The binder studied here, a nanobody, covers a patch of helix, loop and strand on a BolA/IbaG family iron-sulfur metabolism protein. This surface mixes charged side chains with leucines, a tyrosine, a histidine and exposed backbone. Every structure and every change in binding described here is a prediction rather than a measurement.

Target: MTPVEITALIRRALPDAHVEAFDRTGTHDHYNLKIISKGFAGLAPLDRHRLVYKALGEALDDGRLHAVELITQTPDVM

Starting nanobody: QVQLVESGGGLVQTGDSLRLSCAASGRTSDLRAMGWFRQAPGKERELVAAIRLKNGRIYYADFAKGRFTISRDNAKNMLYLRMSSLKPEDTAVYYCAAADYSINPEYSELYDYWGQGTQVTVSS

A model of the two together, with the target as the first chain:
């Protein structure tokens, strides 16, 4: 699964999301993801991660993604 | 809502085998991940083994590889942990956990449903 495809899934839940994807293993299924969105404002860190995991749910279930590590941030300017 | 009840813990000796069981009830059809975690006194809760229910992918902690086996009976909504070659270092409370959305099954903080735990004590 490519970073463009990952970004598209995340943007279904977080339309303004900026996604930086690092392929940990070179296998296109293990990523470190940094996600910046106004939609994280007011959410505790665990709830931000849950929102992202739900957005990626089908890809995690069907094996297009094996594992993701998340960093979630609000933009510097809201 | 999902309820989890562990059983099968107890006092055993170094080298023994033990099977833990976890009975799941309630809205179990929505479950996407299940796992076993353990916590020894003064330590943080840690992964033992977990399974992604939709594709059957299994995750083991390094200490569990070759000694422990996770399995599931889908028809009975049971999760099992067979532990062999037990060591005093395996002494802990063992917890069953479940999530009703897709997660990294290795991370305890992502699970919403937890059992009460069952004590395993391994004497030398």

Residues are numbered sequentially along each chain, not by an antibody scheme. At the start, the binder's CDR3 lies against the target's R50, Y53 and K54 and reaches G57, L60, D61, V68 and E69. CDR2 meets the target's L60, D61 and H66, while R32 in CDR1 forms a salt bridge with D61.

## Position 57

What happens when R57→S shortens a side chain in the binder's CDR2? The mutant ranks higher and becomes the best design so far. Arginine lay against the target's H66 and hydrogen-bonded to it, whereas serine only grazes it. The binder's S102 also loses a hydrogen bond to the target's G57 backbone. Lost contacts do not explain a gain, though the long arginine may have been awkward to accommodate.

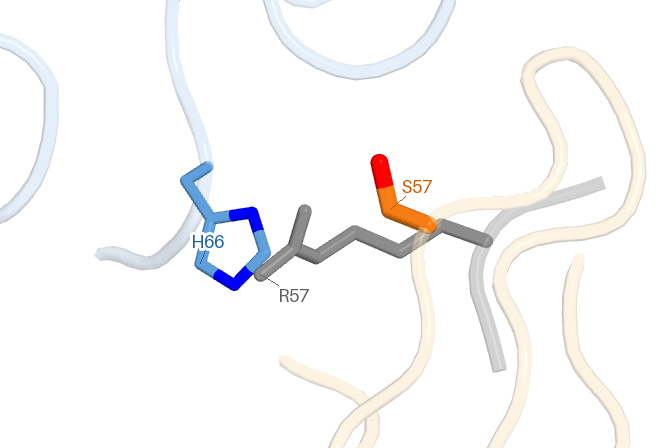
R57→S beside the target's H66, with the old side chain gray, the new one orange and target residues blue. Throughout, dashed lines are the polar contacts of just the one model drawn; the text goes by what most predictions agree on, which may be fewer bonds.

## Positions 54 and 57

How does the CDR2 pair K54→R and S57→N fare? Predicted affinity is lower, so neither is kept. Arginine rests on the target's D61 as lysine did, and asparagine restores a hydrogen bond to H66. That bond does not ensure an improvement, but the loss cannot be assigned to either substitution.

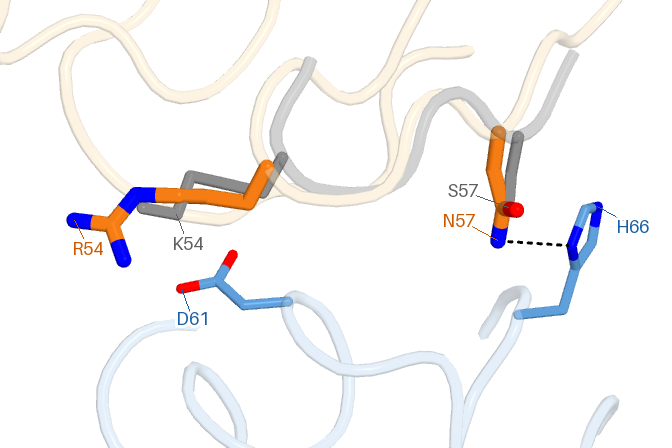
K54→R and S57→N with the target's D61 and H66.

## Positions 55 and 103

What follows from trimming the binder with N55→A in CDR2 and I103→G in CDR3? The ranking stays about level, and the pair is set aside. N55 only skimmed the target's L60 to G63; alanine touches D62 and makes a backbone-to-backbone hydrogen bond with D61. Position 103 hardly meets the target's Y53 in either form.

Elsewhere, the binder's E109 gains contact with L46 and R50, its N104 trades a bond to the V68 backbone for one to E69, and its S102 slips off G57. These changes may cancel out.

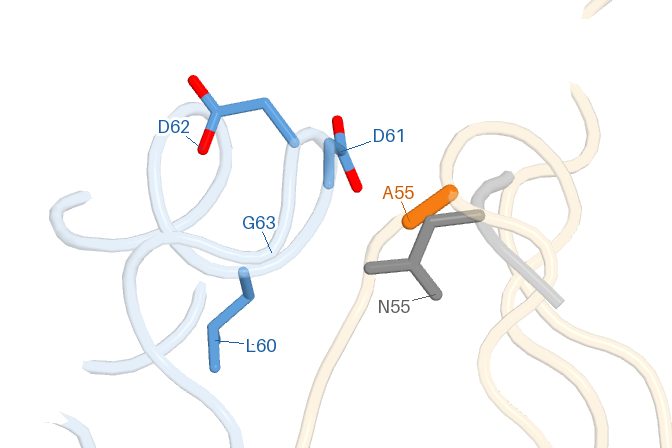
N55→A near the target's L60, D61, D62 and G63.

## Position 107

Does removing a CDR3 ring with Y107→A matter? Computed binding is essentially unchanged, and tyrosine stays. It leaned on the target's E69 and hydrogen-bonded to it, while alanine makes no lasting contact. The binder's N104 also loses its bond to the V68 backbone. These interactions seem to contribute little on balance.

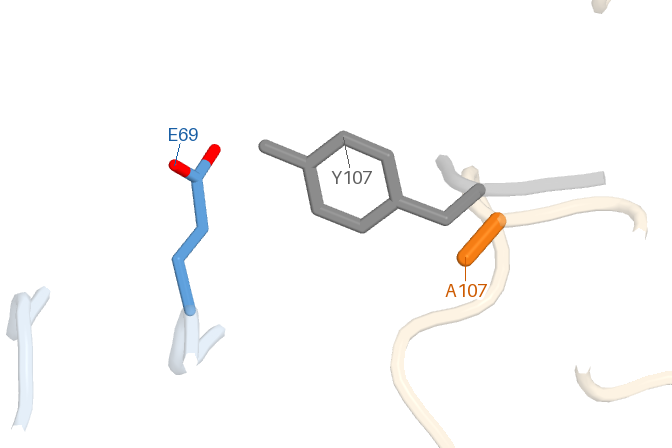
Y107→A beside the target's E69.

## Positions 101 and 104

What do Y101→V and N104→F do together in CDR3? The mutant ranks far lower, with no reliable placement on the target. The binder's Y101 spanned R50, Y53 and K54 and hydrogen-bonded to R50; its N104 touched Y53 and bonded to the V68 backbone. Valine lacks tyrosine's reach, and phenylalanine lacks asparagine's polar amide, so either could be responsible.

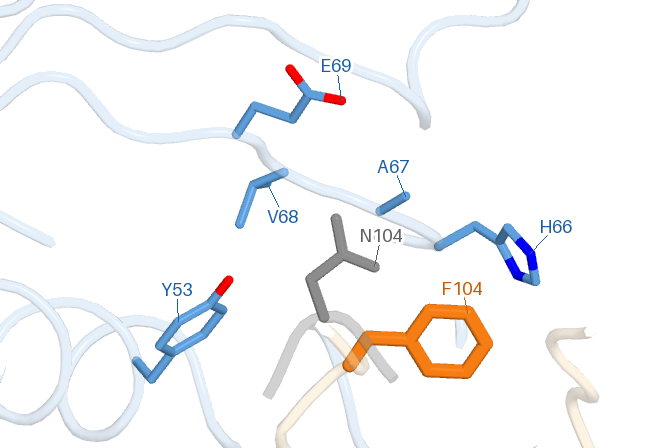
N104→F among the target's Y53, H66, A67, V68 and E69.

## Positions 55 and 59

How does CDR2 respond to N55→K with Y59→S? Predicted affinity is lower, and the binding pose becomes uncertain. N55 had only glancing contacts, but the binder's Y59 lay on the target's H66 and hydrogen-bonded to both its side chain and backbone. Losing that ring is a plausible cause, although the lysine may contribute.

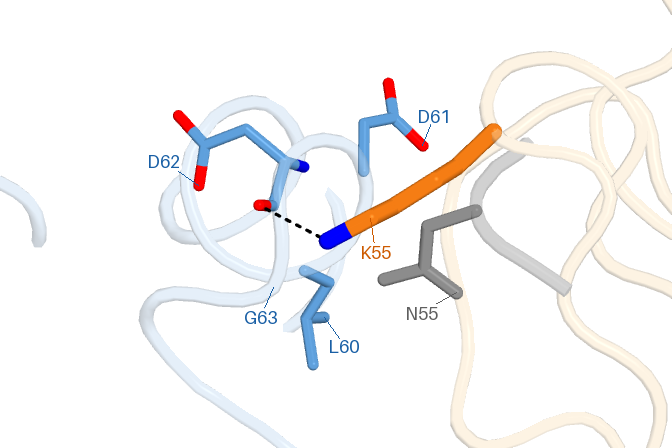
N55→K near the target's L60, D61, D62 and G63.

## Position 52

What is the effect of R52→T in CDR2? Computed binding drops sharply, and no dependable pose emerges. Arginine lay along the target's L60 and hydrogen-bonded to the H66 backbone. Threonine is probably too short to do both.

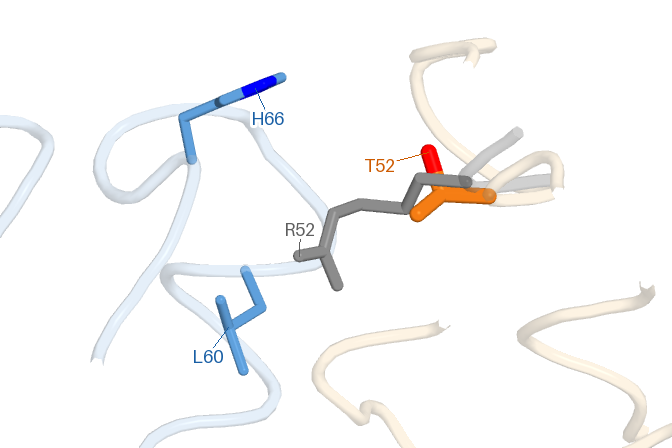
R52→T with the target's L60 and H66.

## Position 102

What does the extra methyl group of S102→T do in CDR3? This mutant ranks much lower and cannot be placed with confidence. Serine sat against the target's G57 and L60 while hydrogen-bonding to D61. Threonine keeps the hydroxyl, so the result suggests a site with little spare room.

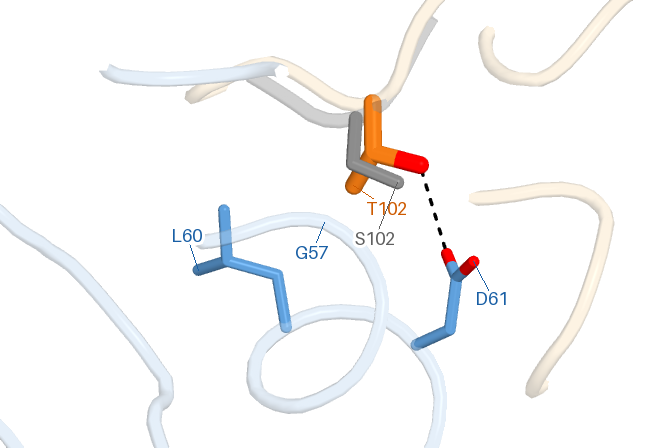
S102→T among the target's G57, L60 and D61.

## Positions 33 and 103

What if I103→G is paired with A33→V in CDR1? Computed binding goes up, and both are carried forward. Position 33 has no steady target contact before or after, and position 103 still only brushes Y53.

The differences lie elsewhere: the binder's N55 now bonds to the target's L60 backbone and rests on D61, its L110 reaches L46, and its S102 leaves G57. The loops may settle differently, but neither substitution is tested alone, so the credit belongs to the pair.

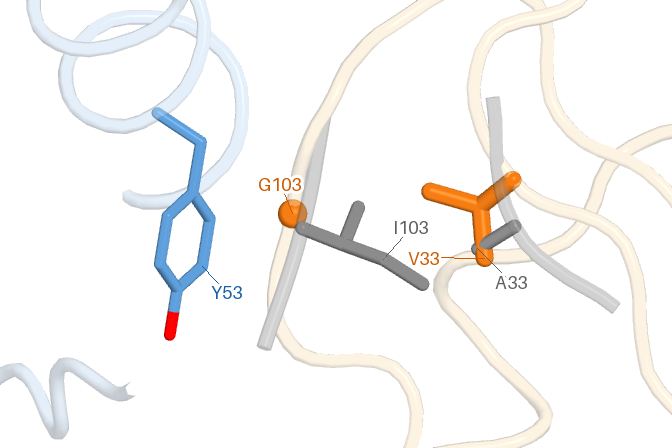
I103→G and A33→V, shown with the target's Y53.

## Position 110

How does a larger hydrophobic group, L110→W, fare in CDR3? The mutant ranks lower, so leucine remains. Leucine nestled against the target's L46 and Y53. Tryptophan touches H49, R50 and Y53 but gives up L46, and the binder's Y101 loses its own contact with Y53. The bulky ring appears to disturb a better arrangement.

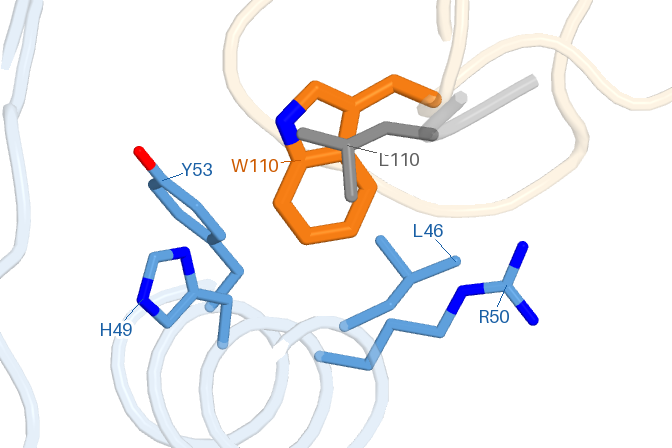
L110→W among the target's L46, H49, R50 and Y53.

## An acid at 102

What comes of S102→D? Predicted affinity is far lower, and the complex has no trustworthy pose. The binder's serine touched the target's L60 and hydrogen-bonded to D61. Aspartate is larger and would bring a negative charge beside D61, probably adding repulsion to crowding.

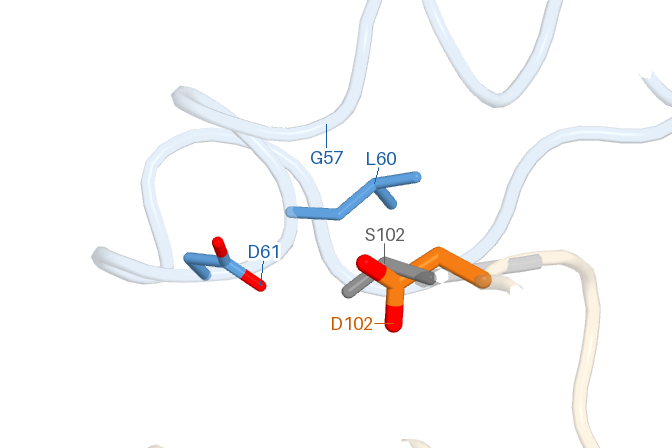
S102→D among the target's G57, L60 and D61.

## Positions 52 and 109

What happens with R52→D in CDR2 and E109→L in CDR3? Computed binding falls steeply, leaving the pose unresolved. The binder's R52 linked the target's L60 and H66, while its E109 touched L46 and made a backbone hydrogen bond with R50. Given the threonine result, losing R52 could be enough, so little can be concluded about position 109.

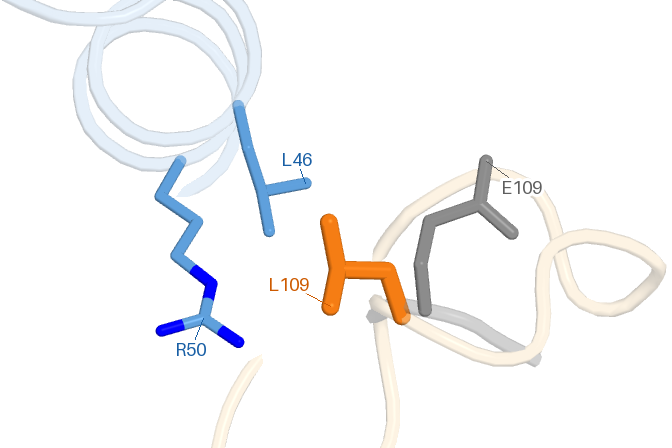
E109→L near the target's L46 and R50, with the mutant laid onto the earlier design's pose.

## A base at 102

How does S102→K fare next to the target's D61? It ranks far lower, with no convincing docked arrangement. Lysine could in principle pair with D61, but it must fit where serine tucked against L60. Neutral, acidic and basic replacements all do badly, which points to size as the likely constraint.

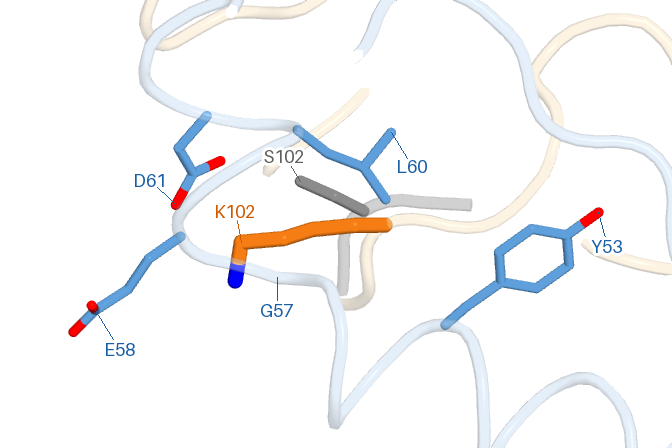
S102→K among the target's Y53, G57, E58, L60 and D61.

## Position 59

What does Y59→E do opposite the target's H66? Predicted affinity is much lower. Tyrosine both stacked against H66 and hydrogen-bonded to it, while glutamate holds no steady contact. The binder's R52 and N55 also lose their hold on L60, and N55 comes off D61. The ring may therefore help seat the whole of CDR2, which fits the earlier mutant carrying serine here.

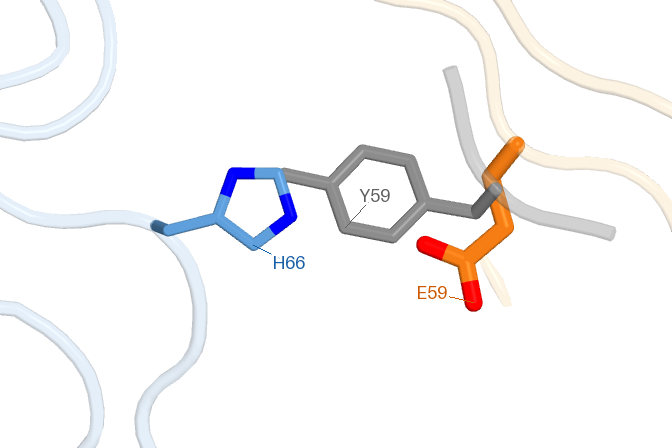
Y59→E beside the target's H66.

## An aromatic at 52

What is the result of R52→W? Computed binding goes down a long way, and the binder has no well-defined position. Tryptophan offers plenty of surface for the target's L60, but is rigid and unlikely to copy arginine's bond to the H66 backbone. All replacements tried here suggest a need for a long, flexible hydrogen-bond donor.

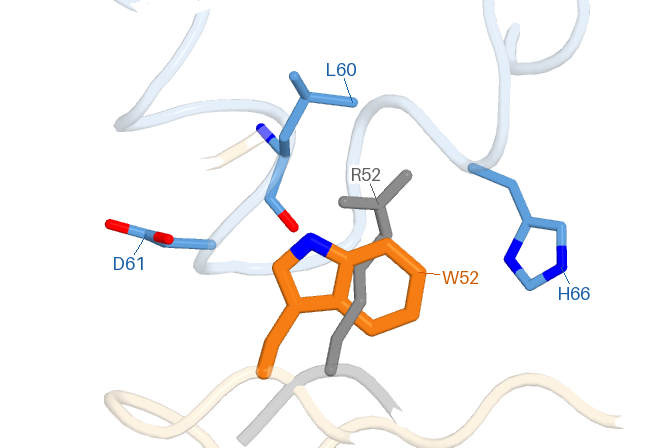
R52→W near the target's L60, D61 and H66.

## Position 106

How does E106→Y in CDR3 compare? Predicted affinity is higher, and this becomes the best design so far. The binder's glutamate sat close to the target's E69, another negative charge. Tyrosine makes no persistent target contact, so the gain probably comes from relieving repulsion.

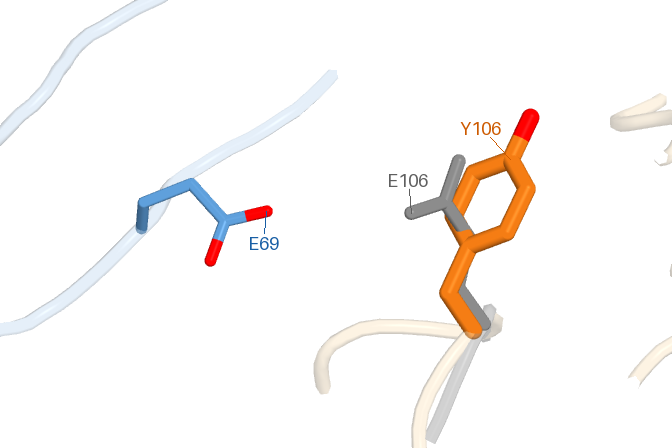
E106→Y near the target's E69.

## Position 55

What changes with N55→T in CDR2? The mutant ranks lower, and asparagine is retained. Asparagine now rests on the target's D61 and hydrogen-bonds to the L60 and D61 backbone, whereas threonine only leans on D62. The binder's Y59 gains a bond to H66, but its R52 leaves L60 and its Y107 no longer lies against E69. The lost backbone bonds may matter, since the alanine mutant that held level had a backbone link to D61.

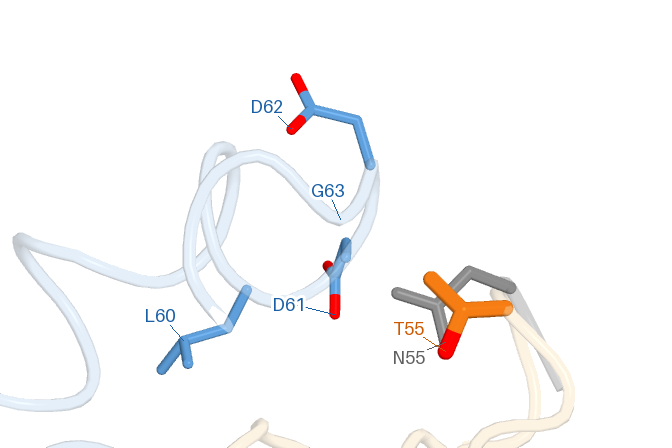
N55→T near the target's L60, D61, D62 and G63.

## What this target wants

The best design overall carries A33→V, R57→S, I103→G and E106→Y. It ranks far higher than the start, and its interface is predicted with confidence.

Final nanobody: QVQLVESGGGLVQTGDSLRLSCAASGRTSDLRVMGWFRQAPGKERELVAAIRLKNGSIYYADFAKGRFTISRDNAKNMLYLRMSSLKPEDTAVYYCAAADYSGNPYYSELYDYWGQGTQVTVSS

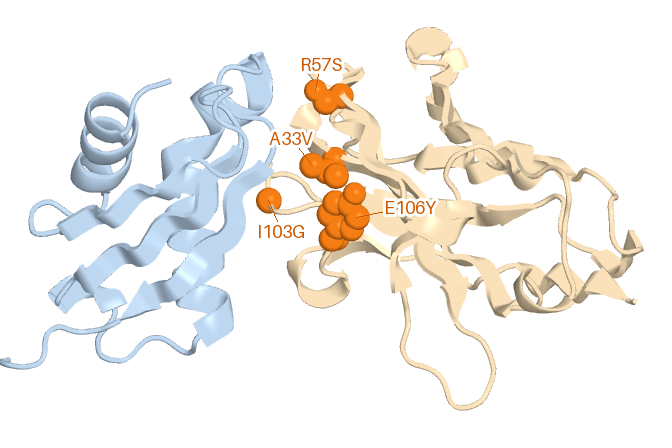
The whole final complex, with the target pale blue, the binder pale orange and side chains that differ from the start as orange spheres.

The predictions favor a binder that surrounds the target's L60, D61 and H66 with a small serine at 102, a long arginine at 52, a tyrosine ring at 59 and an asparagine at 55 that can bond to backbone. Against the target's L46 to K54, they favor leucine over tryptophan at binder position 110. Y101 and N104 also look worth keeping, though they are only changed together. The salt bridges from the binder's R32 to D61 and D112 to R50 are present in the final design but untested, while Y107 appears dispensable.

Away from these anchors, the predictions prefer serine at binder position 57, valine at 33 together with glycine at 103, and an uncharged residue such as tyrosine at 106. They argue against enlarging 102, replacing R52 or Y59, adding bulk at 110, or placing an acid near the target's E69.